# Substitutions in a minibinder against a DUF3788 family protein

The surface covered by this 94-residue minibinder spanned helices, strands and loops of its target, a DUF3788 family protein from a Thermoplasmata archaeon, and mixed hydrophobic side chains with polar and charged ones. All structures and effects on binding described here were computed, so they are plausible estimates rather than measurements.

Target sequence: MTEQRDKFRLANPYQAEGVPPGPDSPRAKLPVPHRQVWAALQDGLRNLPRVRESVLWCGEGWRWAWQYSYGDRQLAFLIPSEVGVSAVLVVDDDLLDPLMEHEGMTPSIRNLVECSEPKGASRRCWTPVIDVDTARNFLNAARGLVEIIRSH

Starting binder: MSKFSKELVKELRKLLKEVDKLLEFIEREYRPIMEPDDFQYFKKAIVLMKSAVQEMIEAAKADTPDSPEKIASQFNSFLTAGAQAIKVLEVFNQ

Computed backbone of the complex, before any changes:
């Protein structure tokens, strides 16, 4: 890993474990091009049925991240950075096949999931989110997961 | 499907083929020389380009009143993802 790549990951502006950011802080703190993307992602995830948001320290790699959960299931993370917003979709193993067969499946969702590595009983599907349209694609995936969880 | 939509799908399939060639190229030429996390970011930006082209193809094949707006939006995403990939290369070459 190059030093510039480490800075790219560590460009998360919330660097101090003892200083939790306010839940809405990135809407004003991120560079202007990234604020709209963050707001779209955050609003979309907050609007999902029964989804909870929490701001937590995820270690030196991710630093402060915004976690979204449905009950005991992790659903997503948003990771702020000055170089761009990253989002993570958490797909538990039991939801993978239903998601890939879900009627709302798109090439963007399929590529997100298929290009992701399994980790334990789930996969964490990381992606940069470069504009509002890629945010919408991510949100469609998260919505699909919630629909699957809610239907059984 | 209209004649215009058929011609557009044809051109988008050519573009998709070029993006797949780019993915093969970066796997061969950049994976061995980039840090793994840097390479993954680079590749993911190009996967976003691929996804945008695939969304454009599906919208063009669907040929609904909403298709032109969906295609234009995904073309902008294609360009933005390409710009991000170029930015990664600029950082790598410094």

At the start, the binder's second helix lay against target residues including Phe8, Asn111, Trp126 and Pro128, while its third helix reached Ile130, Asp131 and Asp133. Each variant was made from the best design so far.

## Val47Pro

Val47, in the binder's second helix, rested against the target's Cys115. The Val47Pro form was predicted to perform far worse than the starting design. No reliable pose emerged, possibly because proline, lacking a backbone amide hydrogen, disturbed the helix.

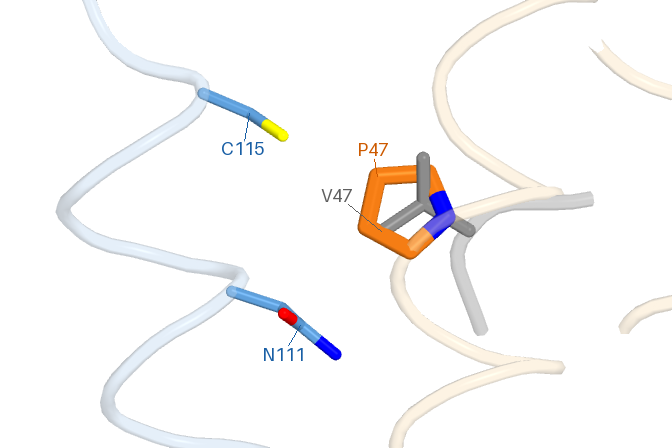
Val47Pro overlaid on the earlier pose, with the old side chain gray, the new one orange, and target residues Asn111 and Cys115 blue. These views use one predicted model apiece and draw its polar contacts as dashes; a bond that most other predictions lack is treated as absent in the text.

## Tyr41Pro

Tyr41, in the same helix, lay against the target's Phe8, Trp126 and Pro128. Tyr41Pro yielded a far looser predicted binder, which could not be placed with confidence. Both the loss of aromatic packing and strain in the helix may have contributed.

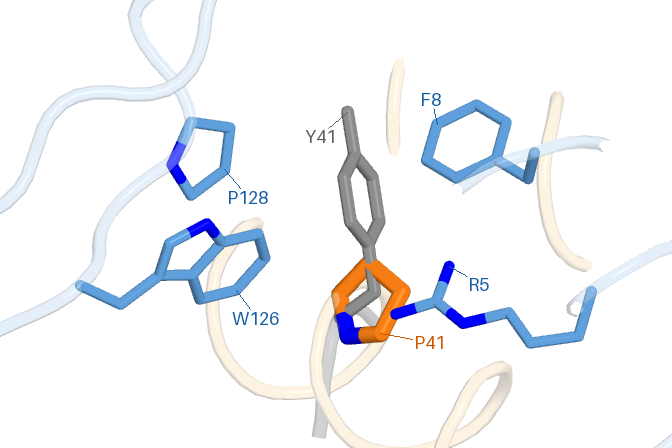
Tyr41Pro overlaid on the earlier pose, with target Arg5, Phe8, Trp126 and Pro128.

## Ser73Arg

Ser73, in the binder's third helix, hydrogen-bonded to the target's Asp133. Ser73Arg made for a better predicted binder and was carried forward. Arginine formed a salt bridge with Asp133, which apparently outweighed repulsion from the target's nearby Arg136.

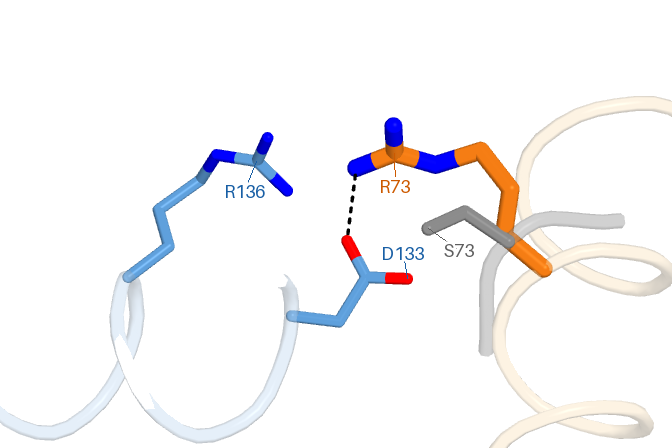
Ser73Arg with target Asp133 and Arg136.

## Gln94Leu

Gln94, the binder's last residue, only grazed the target's Gln4 and Lys7. Predicted affinity for the Gln94Leu variant went down sharply, and its placement was uncertain. Such faint original contacts did not explain so large a loss.

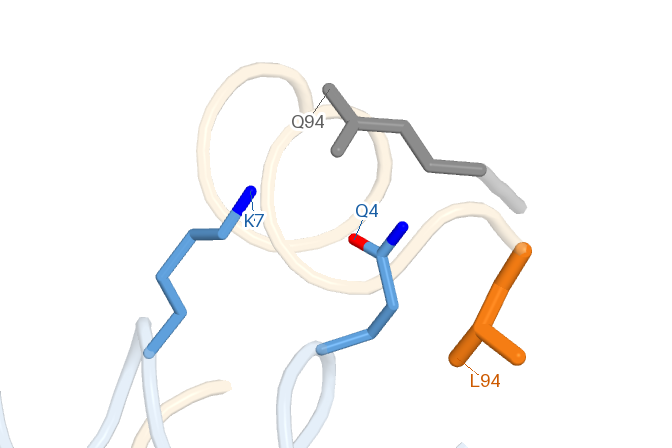
Gln94Leu overlaid on the earlier pose, with target Gln4 and Lys7.

## Glu55Lys

Glu55, in the binder's second helix, touched the target's Pro107 and hydrogen-bonded to the backbone and side chain of Ser108. Compared with the best design so far, Glu55Lys produced far looser modelled binding, with no dependable pose. Lysine cannot accept hydrogen bonds as glutamate does, and its positive charge may have suited this site poorly.

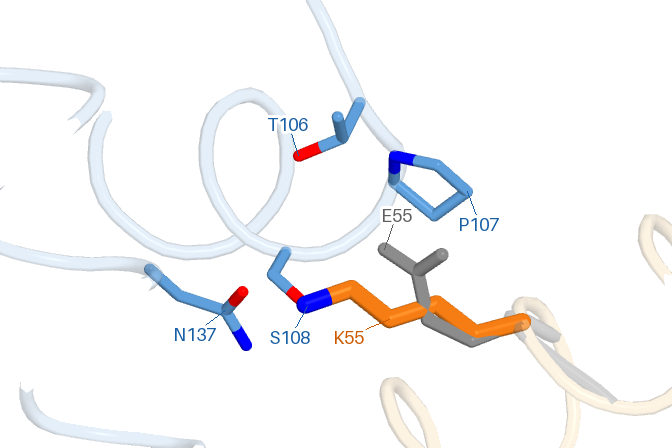
Glu55Lys overlaid on the earlier pose, with target Thr106, Pro107, Ser108 and Asn137.

## Gln94Met

Methionine replaced the binder's terminal Gln94, which brushed the target's Gln4 and Lys7. The Gln94Met form was predicted to perform far worse than the best design so far and had no clear placement. As with leucine, a hydrophobic side chain seemed unwelcome here, for reasons the contacts did not reveal.

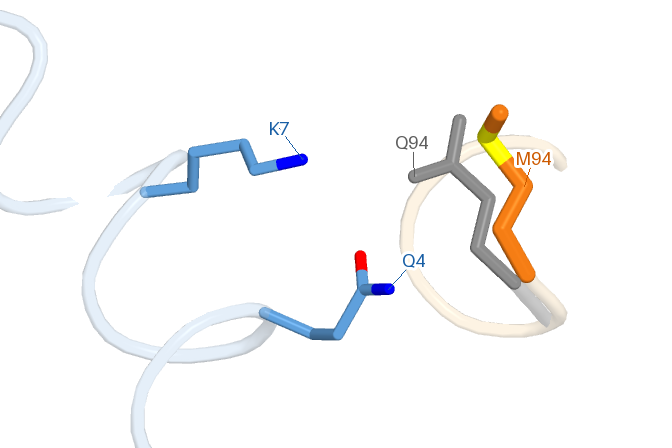
Gln94Met overlaid on the earlier pose, with target Gln4 and Lys7.

## Asp37Pro

Asp37, early in the binder's second helix, formed a salt bridge with the target's Arg9. Asp37Pro yielded a far looser predicted binder, without a trustworthy pose. Proline often fits near the start of a helix, so the lost carboxylate may have mattered more than backbone strain.

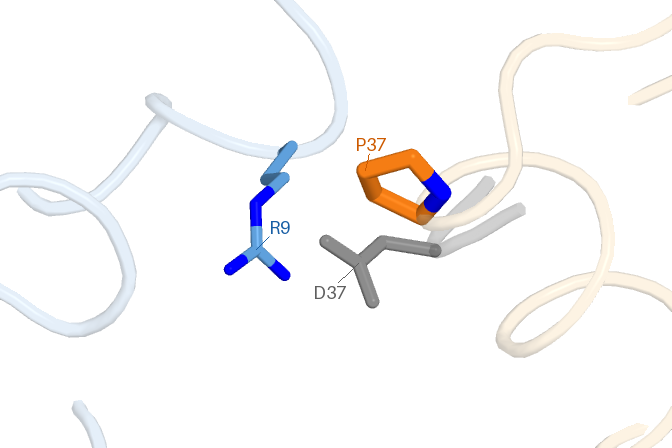
Asp37Pro overlaid on the earlier pose, with target Arg9.

## Lys44Gly

Lys44, in the binder's second helix, lay on the target's Trp126 and Pro128 and hydrogen-bonded to the backbones of Cys115 and Trp126. Lys44Gly made for a far better predicted binder and joined Ser73Arg in the best design so far.

Glycine itself only skimmed the target's Leu112 and Pro128, but contacts appeared elsewhere: binder Arg31 formed a salt bridge with target Glu117, binder Glu35 met target Arg9, and binder Gln40 met target Trp126. Removing the long side chain probably let the binder settle into a better fit, despite glycine's usual cost to helix stability.

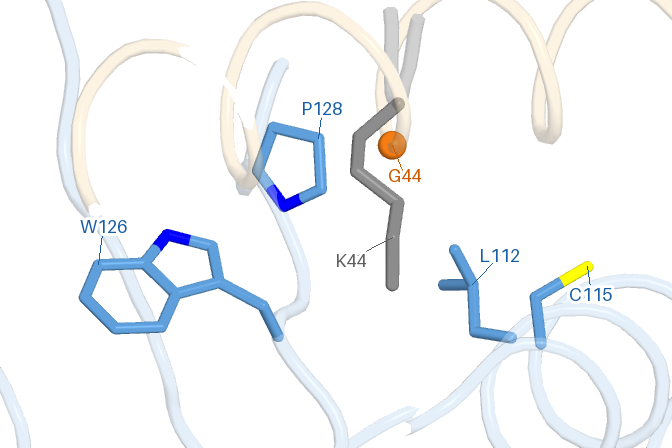
Lys44Gly with target Leu112, Cys115, Trp126 and Pro128.

## Lys43Arg

The binder's neighbouring Lys43 made only slight contact with the target's Cys115. Predicted affinity for the Lys43Arg variant stayed about the same, and it was not kept. Arginine hydrogen-bonded to the Cys115 backbone and formed a salt bridge with target Glu117, but binder Val88 left target Phe8, perhaps cancelling the gain.

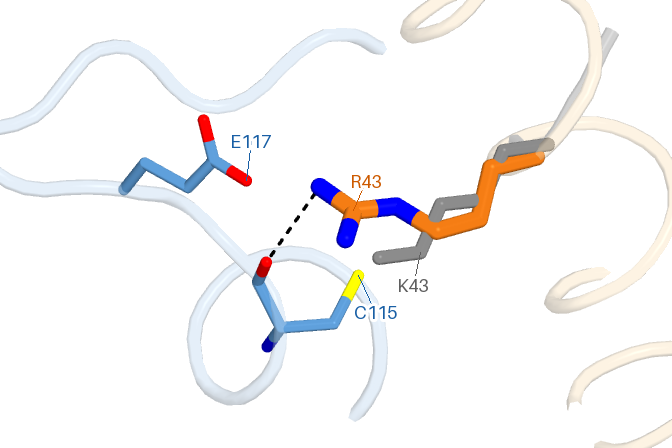
Lys43Arg with target Cys115 and Glu117.

## Glu35Asp

Glu35, in a binder loop, lay against the target's Arg9 in a salt bridge. Glu35Asp produced modelled binding roughly equivalent to that of the best design so far and was set aside. The shorter aspartate held no lasting contact, and binder Val88 and Val91 left target Phe8. New packing of binder Asp38 and Tyr41 against target Leu10 may have compensated.

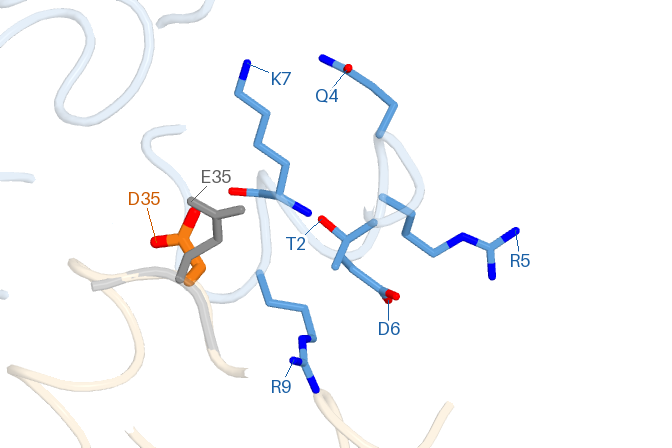
Glu35Asp with target residues including Arg5, Lys7 and Arg9.

## Ala45Leu

Ala45, in the binder's second helix, scarcely reached the target's Pro128. The Ala45Leu form was predicted to perform on a par with the best design so far and was not retained. Leucine made fuller contact with Pro128, perhaps adding little because binder Tyr41 and Leu48 already covered it.

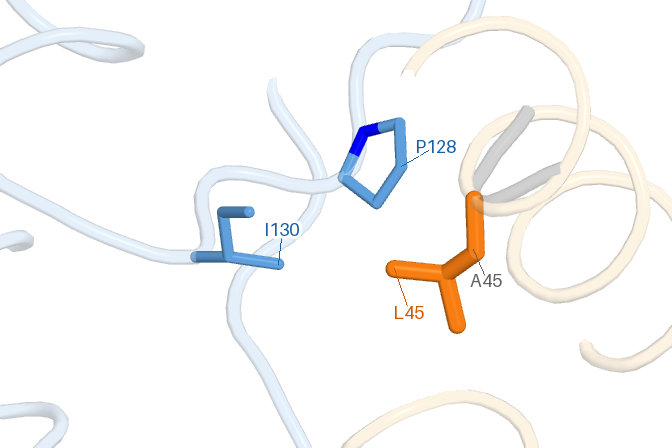
Ala45Leu with target Pro128 and Ile130.

## Ser5Ala

Ser5, in the binder's first helix, had no persistent contact with the target. Ser5Ala yielded an essentially equivalent predicted binder, so serine stayed. Alanine was likewise off the interface, which probably explained the result, although binder Val88 lost its contact with target Phe8.

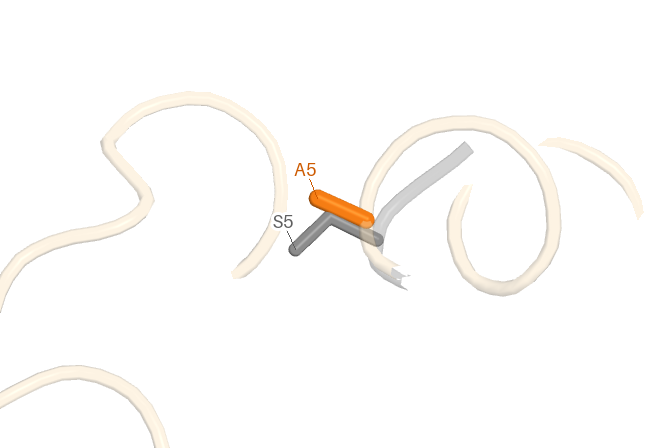
Ser5Ala, with no target residue near enough to be drawn.

## Gln40Lys

Gln40, in the binder's second helix, rested on the target's Trp126. Gln40Lys made for a largely unchanged binder in the prediction and was not adopted. Lysine preserved that contact, presumably through its aliphatic stretch. Binder Arg73 also regained its salt bridge with target Asp133, along with its proximity to the like-charged Arg136.

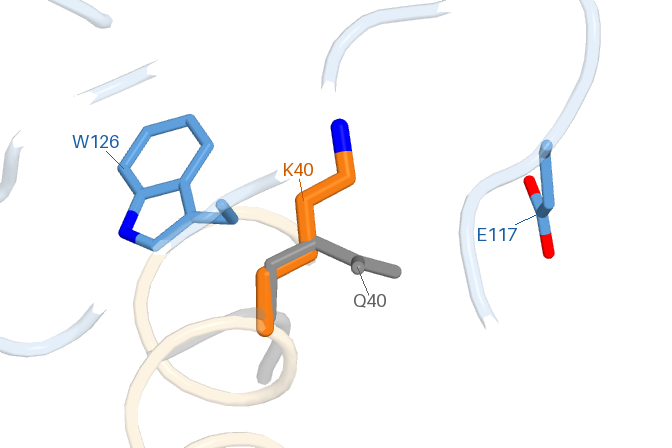
Gln40Lys with target Glu117 and Trp126.

## Val47Pro alongside Gly44 and Arg73

The binder's Val47 now sat against the target's Asn111 and Leu112. Predicted affinity for this Val47Pro variant went down. Proline kept both contacts and added target Cys115, while contacts elsewhere shifted, with binder Glu27 approaching the like-charged target Glu117. A distorted helix was again a likelier cause than missing local packing.

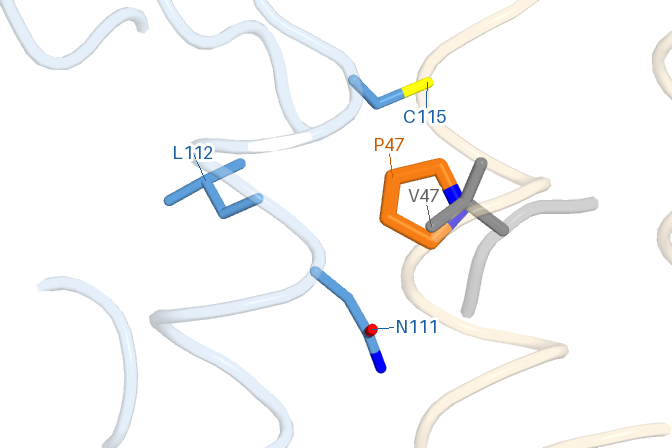
Val47Pro with target Asn111, Leu112 and Cys115.

## Val91Leu

Val91, in the binder's third helix, touched the target's Lys7, Phe8 and Val83. Val91Leu produced about equivalent modelled binding, and valine was retained. Leucine kept only the Val83 contact, and binder Glu35 no longer packed against target Arg9, suggesting that these peripheral contacts contributed little.

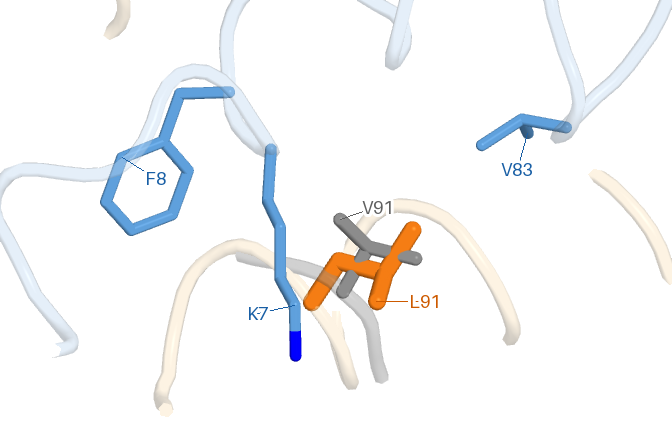
Val91Leu with target Lys7, Phe8 and Val83.

## Glu55Lys alongside Gly44 and Arg73

In this background, the binder's Glu55 simply rested on the target's Pro107. The Glu55Lys form was predicted to perform worse than the best design so far. Lysine found no stable partner on the target. The penalty was smaller than before, possibly because there were no longer hydrogen bonds to target Ser108 to lose.

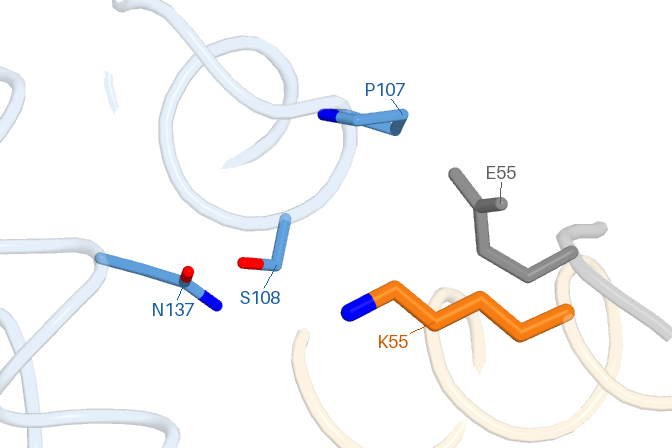
Glu55Lys with target Pro107, Ser108 and Asn137.

## Leu48Gln

Leu48, in the binder's second helix, nestled against the target's Pro128 and Ile130. Leu48Gln yielded a far looser predicted binder. Glutamine hydrogen-bonded to the Pro128 backbone, and binder Asp37 and Val47 gained packing against target Trp62 and Cys115, respectively. These gains apparently could not offset placing a polar amide on a hydrophobic patch.

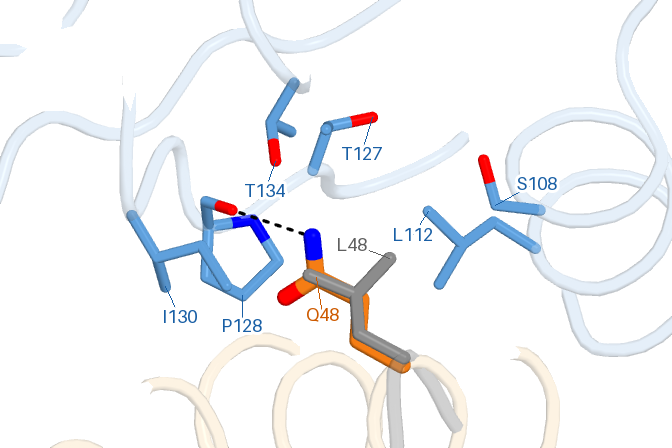
Leu48Gln with target residues including Leu112, Pro128, Ile130 and Thr134.

## What this target wants from a binder

The best design overall carried Ser73Arg and Lys44Gly. It was predicted to bind far better than the start, with a confidently modelled interface.

Final binder: MSKFSKELVKELRKLLKEVDKLLEFIEREYRPIMEPDDFQYFKGAIVLMKSAVQEMIEAAKADTPDSPEKIARQFNSFLTAGAQAIKVLEVFNQ

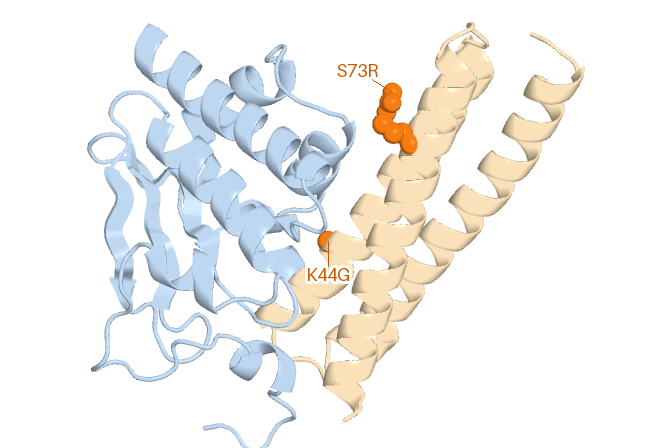
The final complex, with the target pale blue, the binder pale orange, and the Lys44Gly and Ser73Arg substitutions as orange spheres.

The predictions favored an intact second helix presenting hydrophobic side chains: aromatic Tyr41 against the target's Phe8 and Pro128, Val47 against Asn111 and Leu112, and Leu48 against Pro128 and Ile130. Amid these, binder position 44 did far better as glycine than as lysine, suggesting a preference for little bulk there.

Around this core, the predictions favored keeping the binder's acidic Asp37 and Glu55 and its polar Gln94. Arginine at binder position 73 helped when introduced, although its salt bridge was not a steady feature of the final interface. Binder Ser51 and Gln54 hydrogen-bonded to target Asn111, and binder Thr80 and Gln84 covered target Ile130, but these positions were never varied.

The substitutions tried at binder positions 5, 35, 40, 43, 45 and 91 made little predicted difference, even when they added contacts. The predictions argued against proline at 37, 41 or 47, a polar amide at 48, lysine at 55, and leucine or methionine at 94.